# Nanobody mutations against a MoaD/ThiS family protein

The target is a MoaD/ThiS family protein from unclassified Elusimicrobiota.

Target sequence: MAVFASGIMKGMKIKVKVMGTLIRPFGADEFDYDCPPAATVRQLLGALKYEPRHIPHIMACVNGELRHQDHALKAGDSVVLSVTVGGG

Starting nanobody, numbered sequentially along the chain: QVQLVESGGGLVQAGGSLRLSCAASGSTDDIDVMGWYRQAPGKQRDFLAVIDSDGHTAYADSVKGRFTISRDNAKNTAYLQMNSLKVEDTAVYYCAARYADSFEDWYWGQGTQVTVSS

Backbone model:
């Protein structure tokens, strides 16, 4: 049951680090982000405004483990984003 | 074209507070992200905080818990509340804005000086 009693939405606080050649959404390598509640990795990438055509090429390590983009994030997660590289 | 004007800078003692304002004018309807950055002498411009049109925020780790960004969409104005100020916060503070469809095109204000004395 979602609660939107005052039109205020509570996000999940996560830490985001962007590595490699991936474009930095705010010109910074690392930031704390107020992520939409119940967001998956894919939804995080959309919220950060990465272009839809680029999103499939972005990989995420969540708390040190590589995760698929349908992985649901939780408050306090550490997310490292980078471009998928071949031969890895 | 959007124009950004910062105000609220000045001299403050360490431990004090300041509130910066950034008023956007001109082509404001499609501004997606507004934010604050700073540049100390001899240093690169550092990210501090951003807020998008939906109210989602991002903060640099160095200011988390001390600085709060907010936005009044009706006034096209972003605010940076800075508490527990330290001498190392001394810098020129710049407002920035980005349109929804221009991921890499940022617009900048002229900056406002913040000086924190011990």
């Amino acid at each position: 049951m979602a609660v939107f009693a005052s039109g205020i939405m509570k996000g999940m606080k996560i830490k985001v680090k962007v590595m490699g050649t991936l474009i930095r959404p705010f010109g910074a390598d690392e930031f704390d982000y107020d992520c939409p509640p119940a967001a998956t990795v894919r939804q995080l990438l959309g919220a950060l405004k990465y272009e839809p055509r680029h999103i499939p090429h972005i990989m995420a390590c969540v708390n040190g483990e590589l995760r698929h983009q349908d992985h649901a994030l939780k408050a306090g997660d550490s997310v490292v984003l980078s471009v998928t590289v071949g031969g890895g | 074209q959007v124009q950004l004007v910062e105000s609220g800078g000045g001299l403050v003692q360490a431990g004090g507070s300041l509130r910066l304002s950034c008023a956007a004018s001109g082509s404001t309807d499609d501004i997606d992200v507004m934010g604050w950055y700073r540049q100390a002498p001899g240093k690169q411009r550092d990210f501090l905080a951003v807020i998008d049109s939906d109210g989602h925020t991002a903060y640099a780790d160095s200011v988390k818990g001390r600085f709060t960004i907010s936005r009044d969409n009706a006034k096209n104005t972003a605010y940076l509340q800075m508490n527990s100020l330290k001498v190392e916060d001394t810098a020129v503070y710049y407002c920035a804005a980005r349109y929804a469809d221009s991921f890499e095109d940022w617009y900048w204000g002229q900056g406002t000086q913040v000086t924190v004395s011990s």

All structures and effects described here are computed, not measured by experiment.

## 1. p.Asp32Gln and p.Ala58Trp

The binder's Asp32, in CDR1, grazes target Lys49, while Ala58, in CDR2, rests against target Phe26 and Phe31. With both replaced, the modelled interaction gets much weaker, and no reliable pose emerges. Tryptophan may be too bulky to fit beside those rings, but the mutations cannot be judged separately.

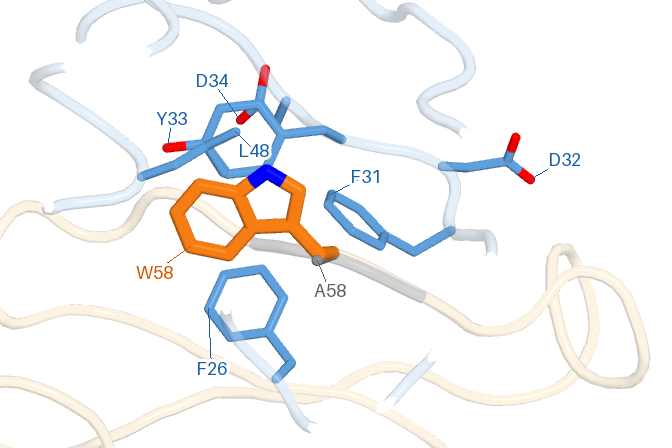
p.Ala58Trp laid onto the earlier pose near target Phe26 and Phe31, with the old side chain gray, the new one orange and target residues blue. Each close-up shows one of several predicted models, with close polar atoms joined by dashes; the discussion ignores those that don't recur across predictions.

## 2. p.Asp32Ser and p.Arg98Ile

This variant changes the binder's Asp32 along with Arg98 in CDR3, which hydrogen-bonds to the backbone of target Pro25. The modelled interaction weakens sharply, leaving the binder's placement uncertain. Isoleucine's side chain cannot donate that bond, though the serine may also contribute.

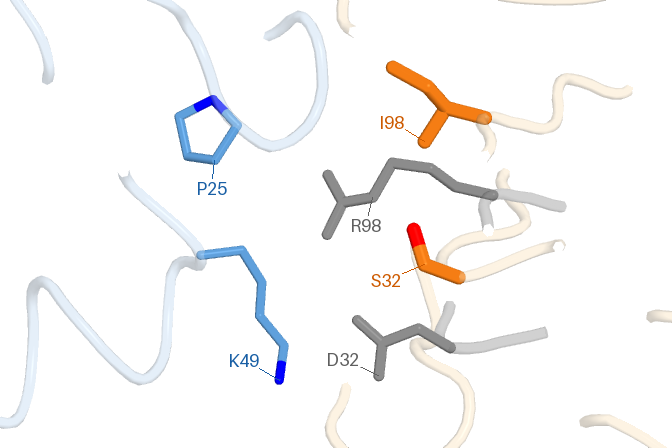
p.Arg98Ile and p.Asp32Ser with target Pro25 and Lys49.

## 3. p.Val50Ile and p.Arg98Glu

The binder's Val50, in CDR2, lies against target Phe26, next to the Pro25 held by Arg98. The result is a far weaker modelled interaction with no dependable pose. Glutamate is poorly suited to a backbone carbonyl and isoleucine adds bulk, so either could be responsible.

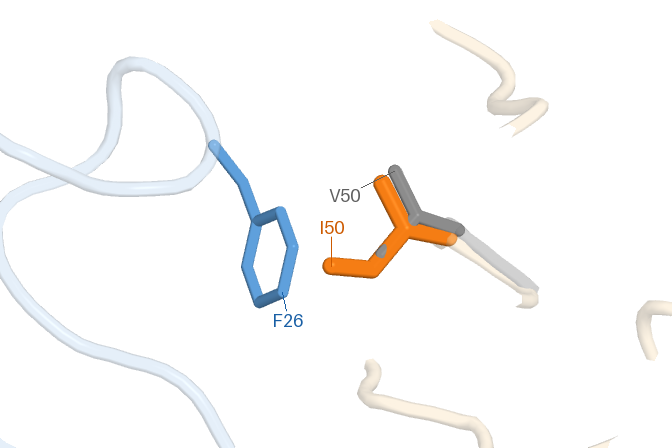
p.Val50Ile laid onto the earlier pose beside target Phe26.

## 4. p.Asp52Thr

Asp52, in the binder's CDR2, only brushes target Tyr33. The modelled interaction gets weaker. Thr52 makes no lasting target contact, although binder Val33 now meets target Phe26 and binder His56 hydrogen-bonds to the backbone of target Asp34. These contacts do not explain the decline.

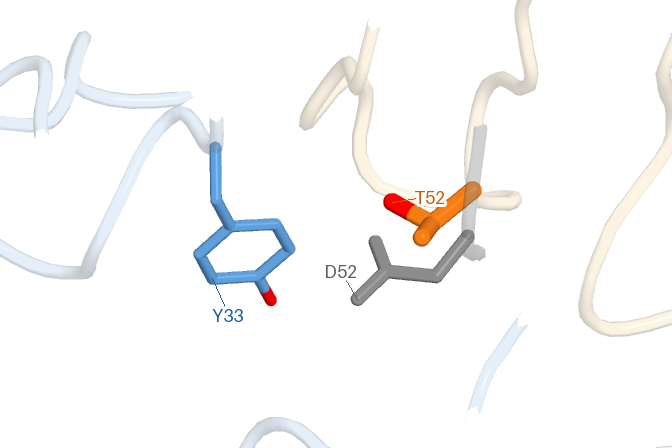
p.Asp52Thr near target Tyr33.

## 5. p.Asp32Asn and p.Ala58Leu

Here the binder's Asp32, near target Lys49, loses its charge, and Ala58 grows beside target Phe26 and Phe31. The modelled interaction is much weaker, and the complex cannot be placed reliably. Crowding by leucine is plausible, but is not separated from the effect of asparagine.

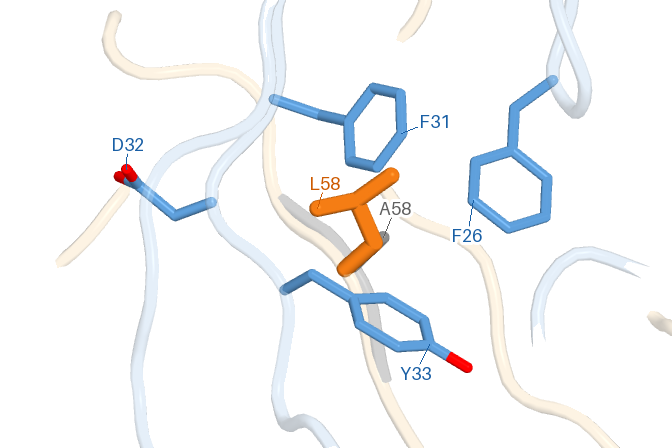
p.Ala58Leu laid onto the earlier pose near target Phe26 and Phe31.

## 6. p.Val50Ile

Alone, this mutation adds a methylene group where the binder's Val50 meets target Phe26. The modelled interaction becomes far weaker, with no trustworthy pose. The fit around that ring is probably tight, and this change would suffice to account for variant 3.

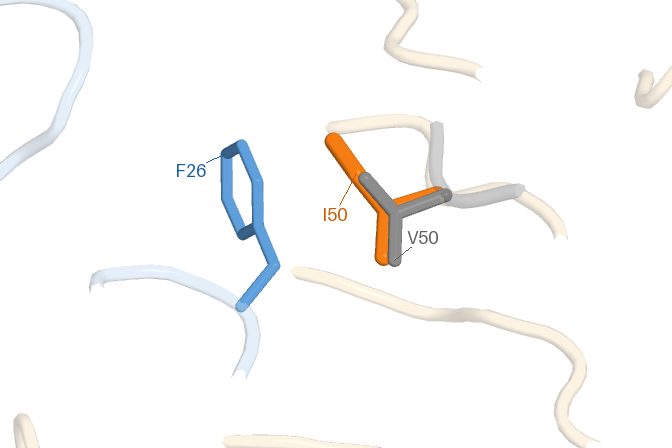
p.Val50Ile beside target Phe26.

## 7. p.Ala58Ser

Serine adds a hydroxyl to the binder methyl group that touches target Phe26 and Phe31. The modelled interaction weakens greatly, and no convincing pose remains. A polar group probably sits badly between these rings. Together with the tryptophan and leucine variants, this suggests a site for something both small and nonpolar.

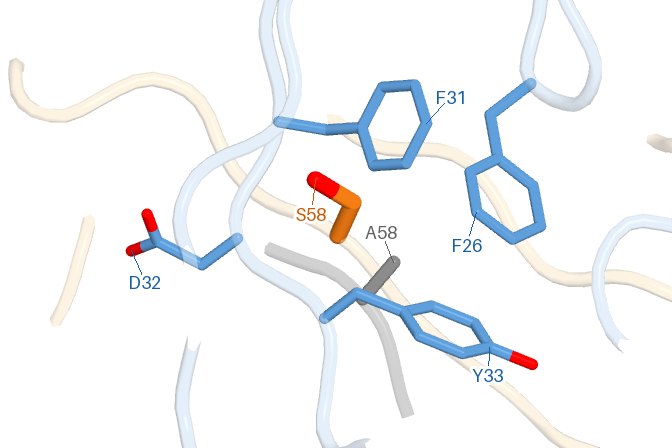
p.Ala58Ser with target Phe26, Phe31, Asp32 and Tyr33.

## 8. p.His56Arg

The binder's His56, in CDR2, leans on target Pro36. With arginine the modelled interaction gets stronger, and this variant replaces the starting design as the running best. Arg56 keeps the proline contact, and its long, positive side chain may also suit the nearby target Asp34.

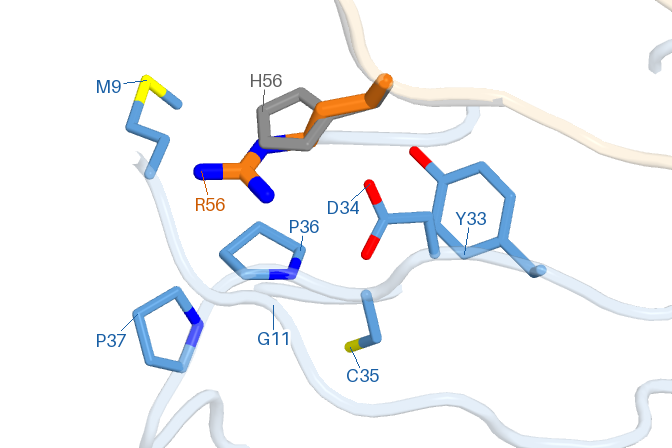
p.His56Arg with target Tyr33, Asp34, Pro36 and their neighbors.

## 9. p.Asp54Asn and p.Thr57Val

In the binder's CDR2, Asp54 has no persistent target contact, while Thr57 forms a main-chain hydrogen bond with target Asp34. The modelled interaction is weaker than in the running best. Val57 keeps that bond and adds packing against Asp34, and Asn54 stays free of the target. The contacts offer no clear cause in either mutation.

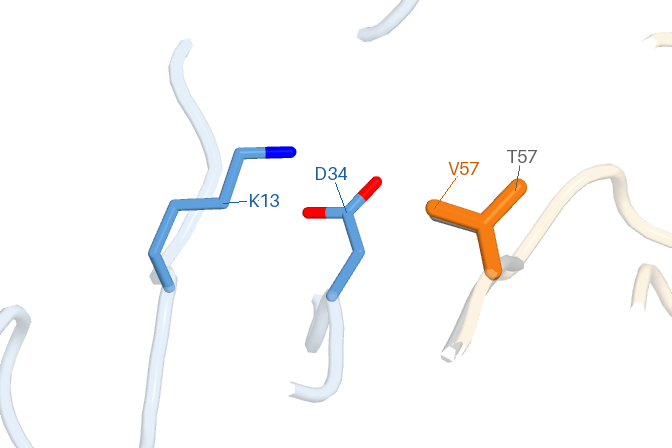
p.Thr57Val with target Lys13 and Asp34.

## 10. p.Arg98Ile

This time the binder's Arg98, bonded to the backbone of target Pro25, is replaced alone. A much weaker modelled interaction results. Ile98 has no stable target contact, and binder Phe103 loses touch with target Tyr50. The arginine may therefore both anchor CDR3 and help position the rest of that loop.

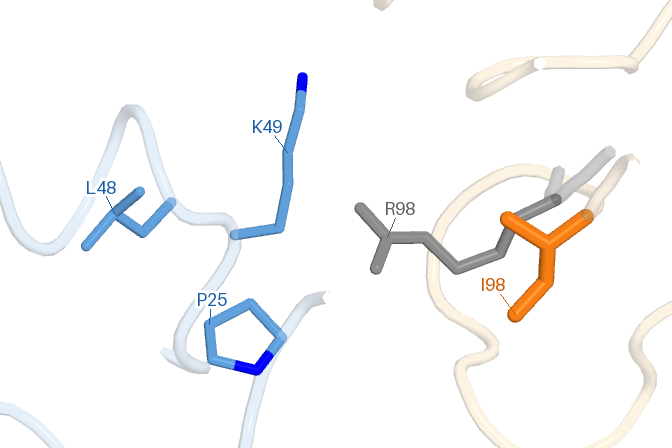
p.Arg98Ile with target Pro25, Leu48 and Lys49.

## 11. p.Arg56Lys

Lysine retains the positive charge of the binder's Arg56, which lies against target Pro36. The modelled interaction gets far weaker, and the pose becomes unreliable. Charge alone is evidently insufficient. Histidine and arginine both carry flat groups, which may settle against this surface better than lysine's tip.

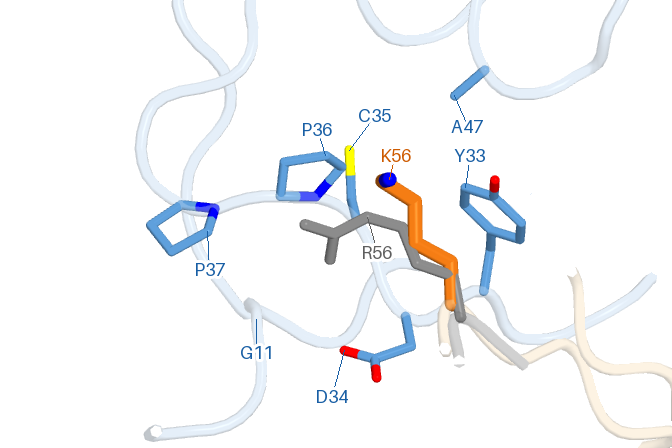
p.Arg56Lys with target Tyr33, Asp34, Pro36 and surrounding residues.

## 12. p.Asp32Tyr

In the running best, the binder's Asp32 forms a salt bridge with target Lys49. Tyrosine leaves the modelled interaction about the same, so it is not kept. Tyr32 lies along Lys49 and hydrogen-bonds to the backbone of target Ala47, which plausibly offsets the lost ion pair.

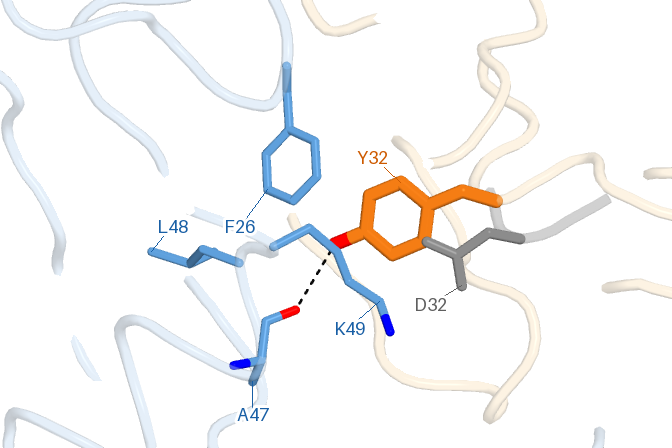
p.Asp32Tyr with target Phe26, Ala47, Leu48 and Lys49.

## 13. p.Tyr59Phe

The binder's Tyr59, in CDR2, pairs backbone to backbone with target Asp32. The modelled interaction is essentially unchanged without its hydroxyl, and the running best stands. Phe59 keeps the bond, as expected for a main-chain contact, although binder Phe47 slips off target Phe31.

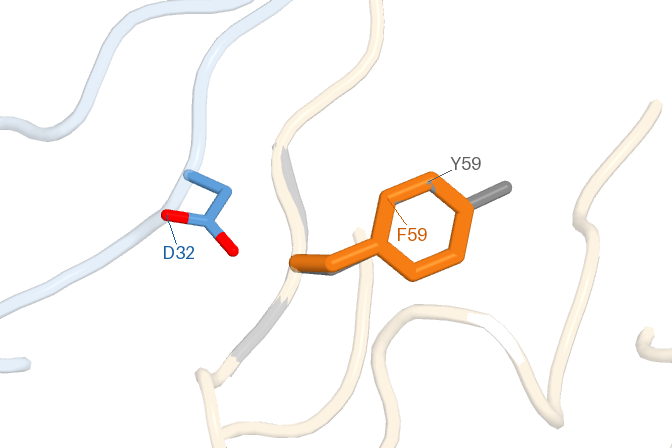
p.Tyr59Phe beside target Asp32.

## 14. p.Ala100Gly

Ala100, in the binder's CDR3, has no sustained contact with the target. The modelled interaction gets stronger, making this the running best. Gly100 only skims target Lys49, which hardly explains the gain. Glycine's backbone freedom may let the loop settle more comfortably.

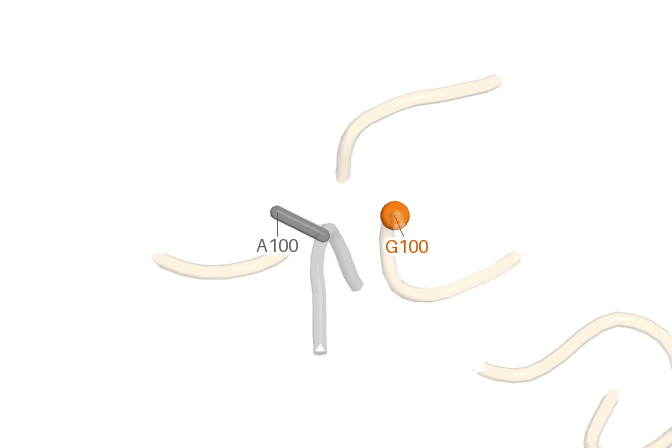
p.Ala100Gly, with no target residue close enough to be drawn.

## 15. p.Asp101Thr and p.Ser102Asn

Further along the binder's CDR3, Asp101 lightly touches target Glu51, and Ser102 has no regular target partner. Together the mutations make the modelled interaction stronger, and both join the running best. Thr101 nestles against target Lys49 and Glu51, Asn102 makes no firm contact, and binder Glu104 picks up a contact with target Ile23. Removing a negative charge beside Glu51 could help, but neither mutation is tested alone.

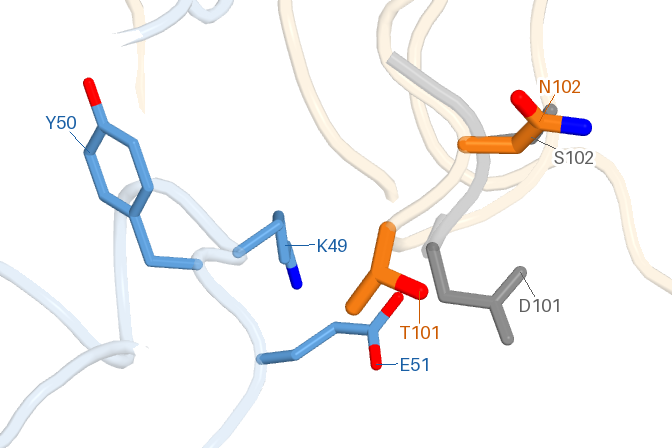
p.Asp101Thr and p.Ser102Asn with target Lys49, Tyr50 and Glu51.

## 16. p.Phe103Tyr

The binder's Phe103, in CDR3, sits among target Ile23, Pro25, Lys49 and Tyr50. Adding a hydroxyl makes the modelled interaction weaker. Tyr103 hydrogen-bonds to the target backbone at Leu48, Lys49 and Tyr50, but no longer packs against Tyr50. Binder Phe47 also loses target Phe31, and binder Glu104 loses target Ile23. The new bonds apparently do not repay the disturbed packing.

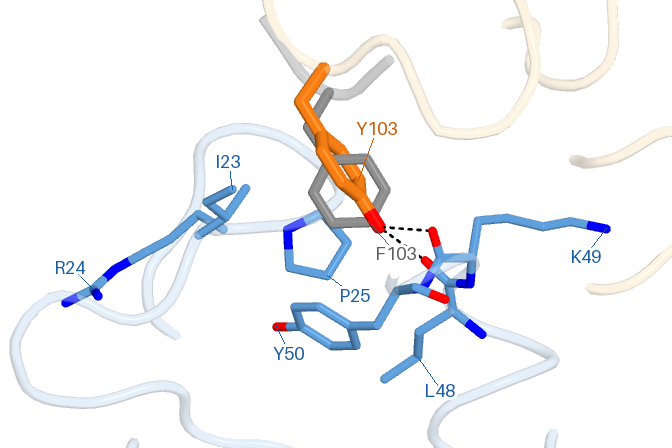
p.Phe103Tyr with target Ile23 to Pro25 and Leu48 to Tyr50.

## 17. p.Arg98Leu

Leucine puts a nonpolar side chain where the binder's Arg98 bonds to the backbone of target Pro25. The modelled interaction weakens markedly. Leu98 finds no steady partner, and binder Glu104 leaves target Ile23. Binder Val33 gains target Phe26 and Lys49, and binder Phe103 gains target Arg24, but this seems a poor substitute for the hydrogen bond.

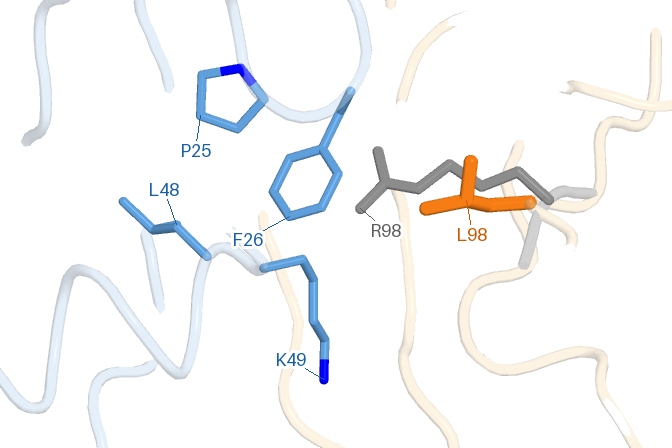
p.Arg98Leu with target Pro25, Phe26, Leu48 and Lys49.

## 18. p.Val50Ala and p.Arg98Lys

This variant shrinks the binder's Val50 against target Phe26 and changes the positive group that Arg98 offers to target Pro25. The modelled interaction comes out much weaker. Ala50 still touches Phe26, now joined by binder Val33, but Lys98 holds no target contact. Binder Thr101 and Glu104 lose target Glu51 and Ile23, respectively. Lysine may lack arginine's reach and geometry, though the alanine could share the blame.

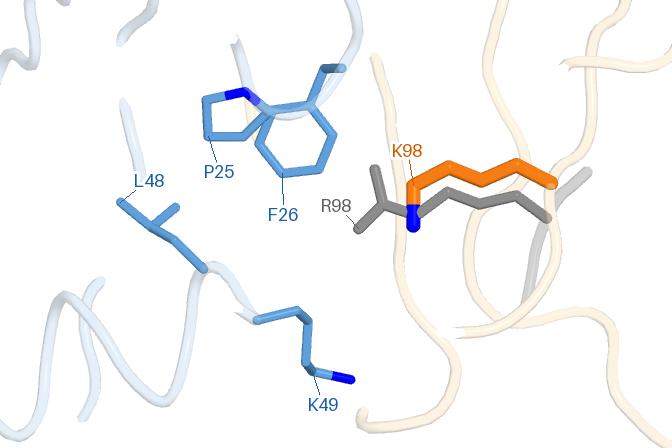
p.Arg98Lys with target Pro25, Phe26, Leu48 and Lys49.

## 19. p.Phe103Asn

A small amide replaces the binder ring that contacts target Ile23, Pro25, Lys49 and Tyr50. The modelled interaction gets far weaker. Asn103 keeps Ile23 and Pro25 and bonds to the backbone of target Arg24, but gives up Lys49 and Tyr50. Binder Val33 and Trp106 now touch target Phe26, while binder Phe47 loses it. The binder also loses its Asp32 salt bridge to target Lys49 and its Arg56 packing on target Asp34. The ring probably steadies the whole pose.

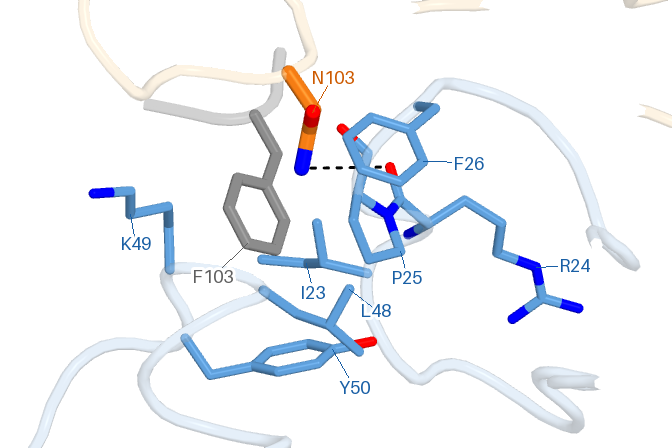
p.Phe103Asn with target Ile23 to Phe26 and Leu48 to Tyr50.

## What this target wants from a binder

The best design is variant 15, carrying p.His56Arg, p.Ala100Gly, p.Asp101Thr and p.Ser102Asn. Its modelled interaction is much stronger than that of the starting design, and its interface is confidently predicted.

Final sequence: QVQLVESGGGLVQAGGSLRLSCAASGSTDDIDVMGWYRQAPGKQRDFLAVIDSDGRTAYADSVKGRFTISRDNAKNTAYLQMNSLKVEDTAVYYCAARYGTNFEDWYWGQGTQVTVSS

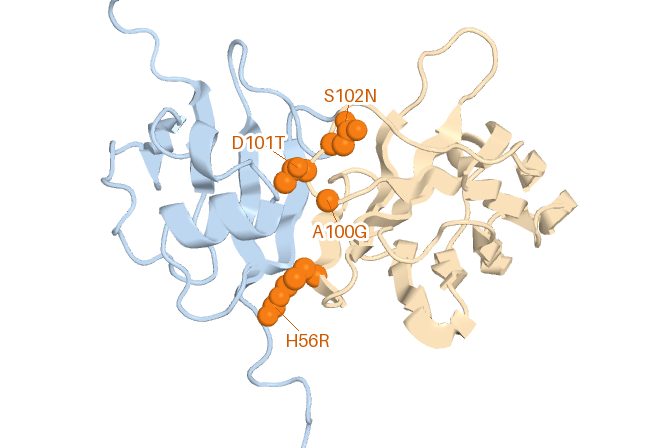
The final complex, with the target pale blue, the binder pale orange and the side chains that differ from the start as orange spheres.

The predictions favor a close nonpolar fit around target Phe26 and Phe31, supplied by the binder's Phe47, Val50 and Ala58. Binder Tyr37 adds a hydrogen bond to the Phe26 backbone. Along the target strand, binder Thr57 and Tyr59 make main-chain bonds to Asp34 and Asp32, while binder Asp61 and Lys64 form salt bridges with target Lys15 and Asp32. Arginine is preferred at binder position 56, where it finally covers target Tyr33, Asp34 and Pro36 and forms a salt bridge with Asp34.

In CDR3, the predictions favor Arg98 for the backbone of target Pro25, and the plain aromatic ring of Phe103 among target Ile23, Pro25, Lys49 and Tyr50. Between them, they favor Gly100 and the uncharged pair Thr101 and Asn102. There is some latitude at binder position 32, which accepts aspartate or tyrosine, and at 59, which accepts either tyrosine or phenylalanine.

The models argue against extra bulk at binder position 50, departures from alanine at 58, threonine at 52, lysine at 56, replacing Arg98, and polar groups at 103, even when they bring new hydrogen bonds.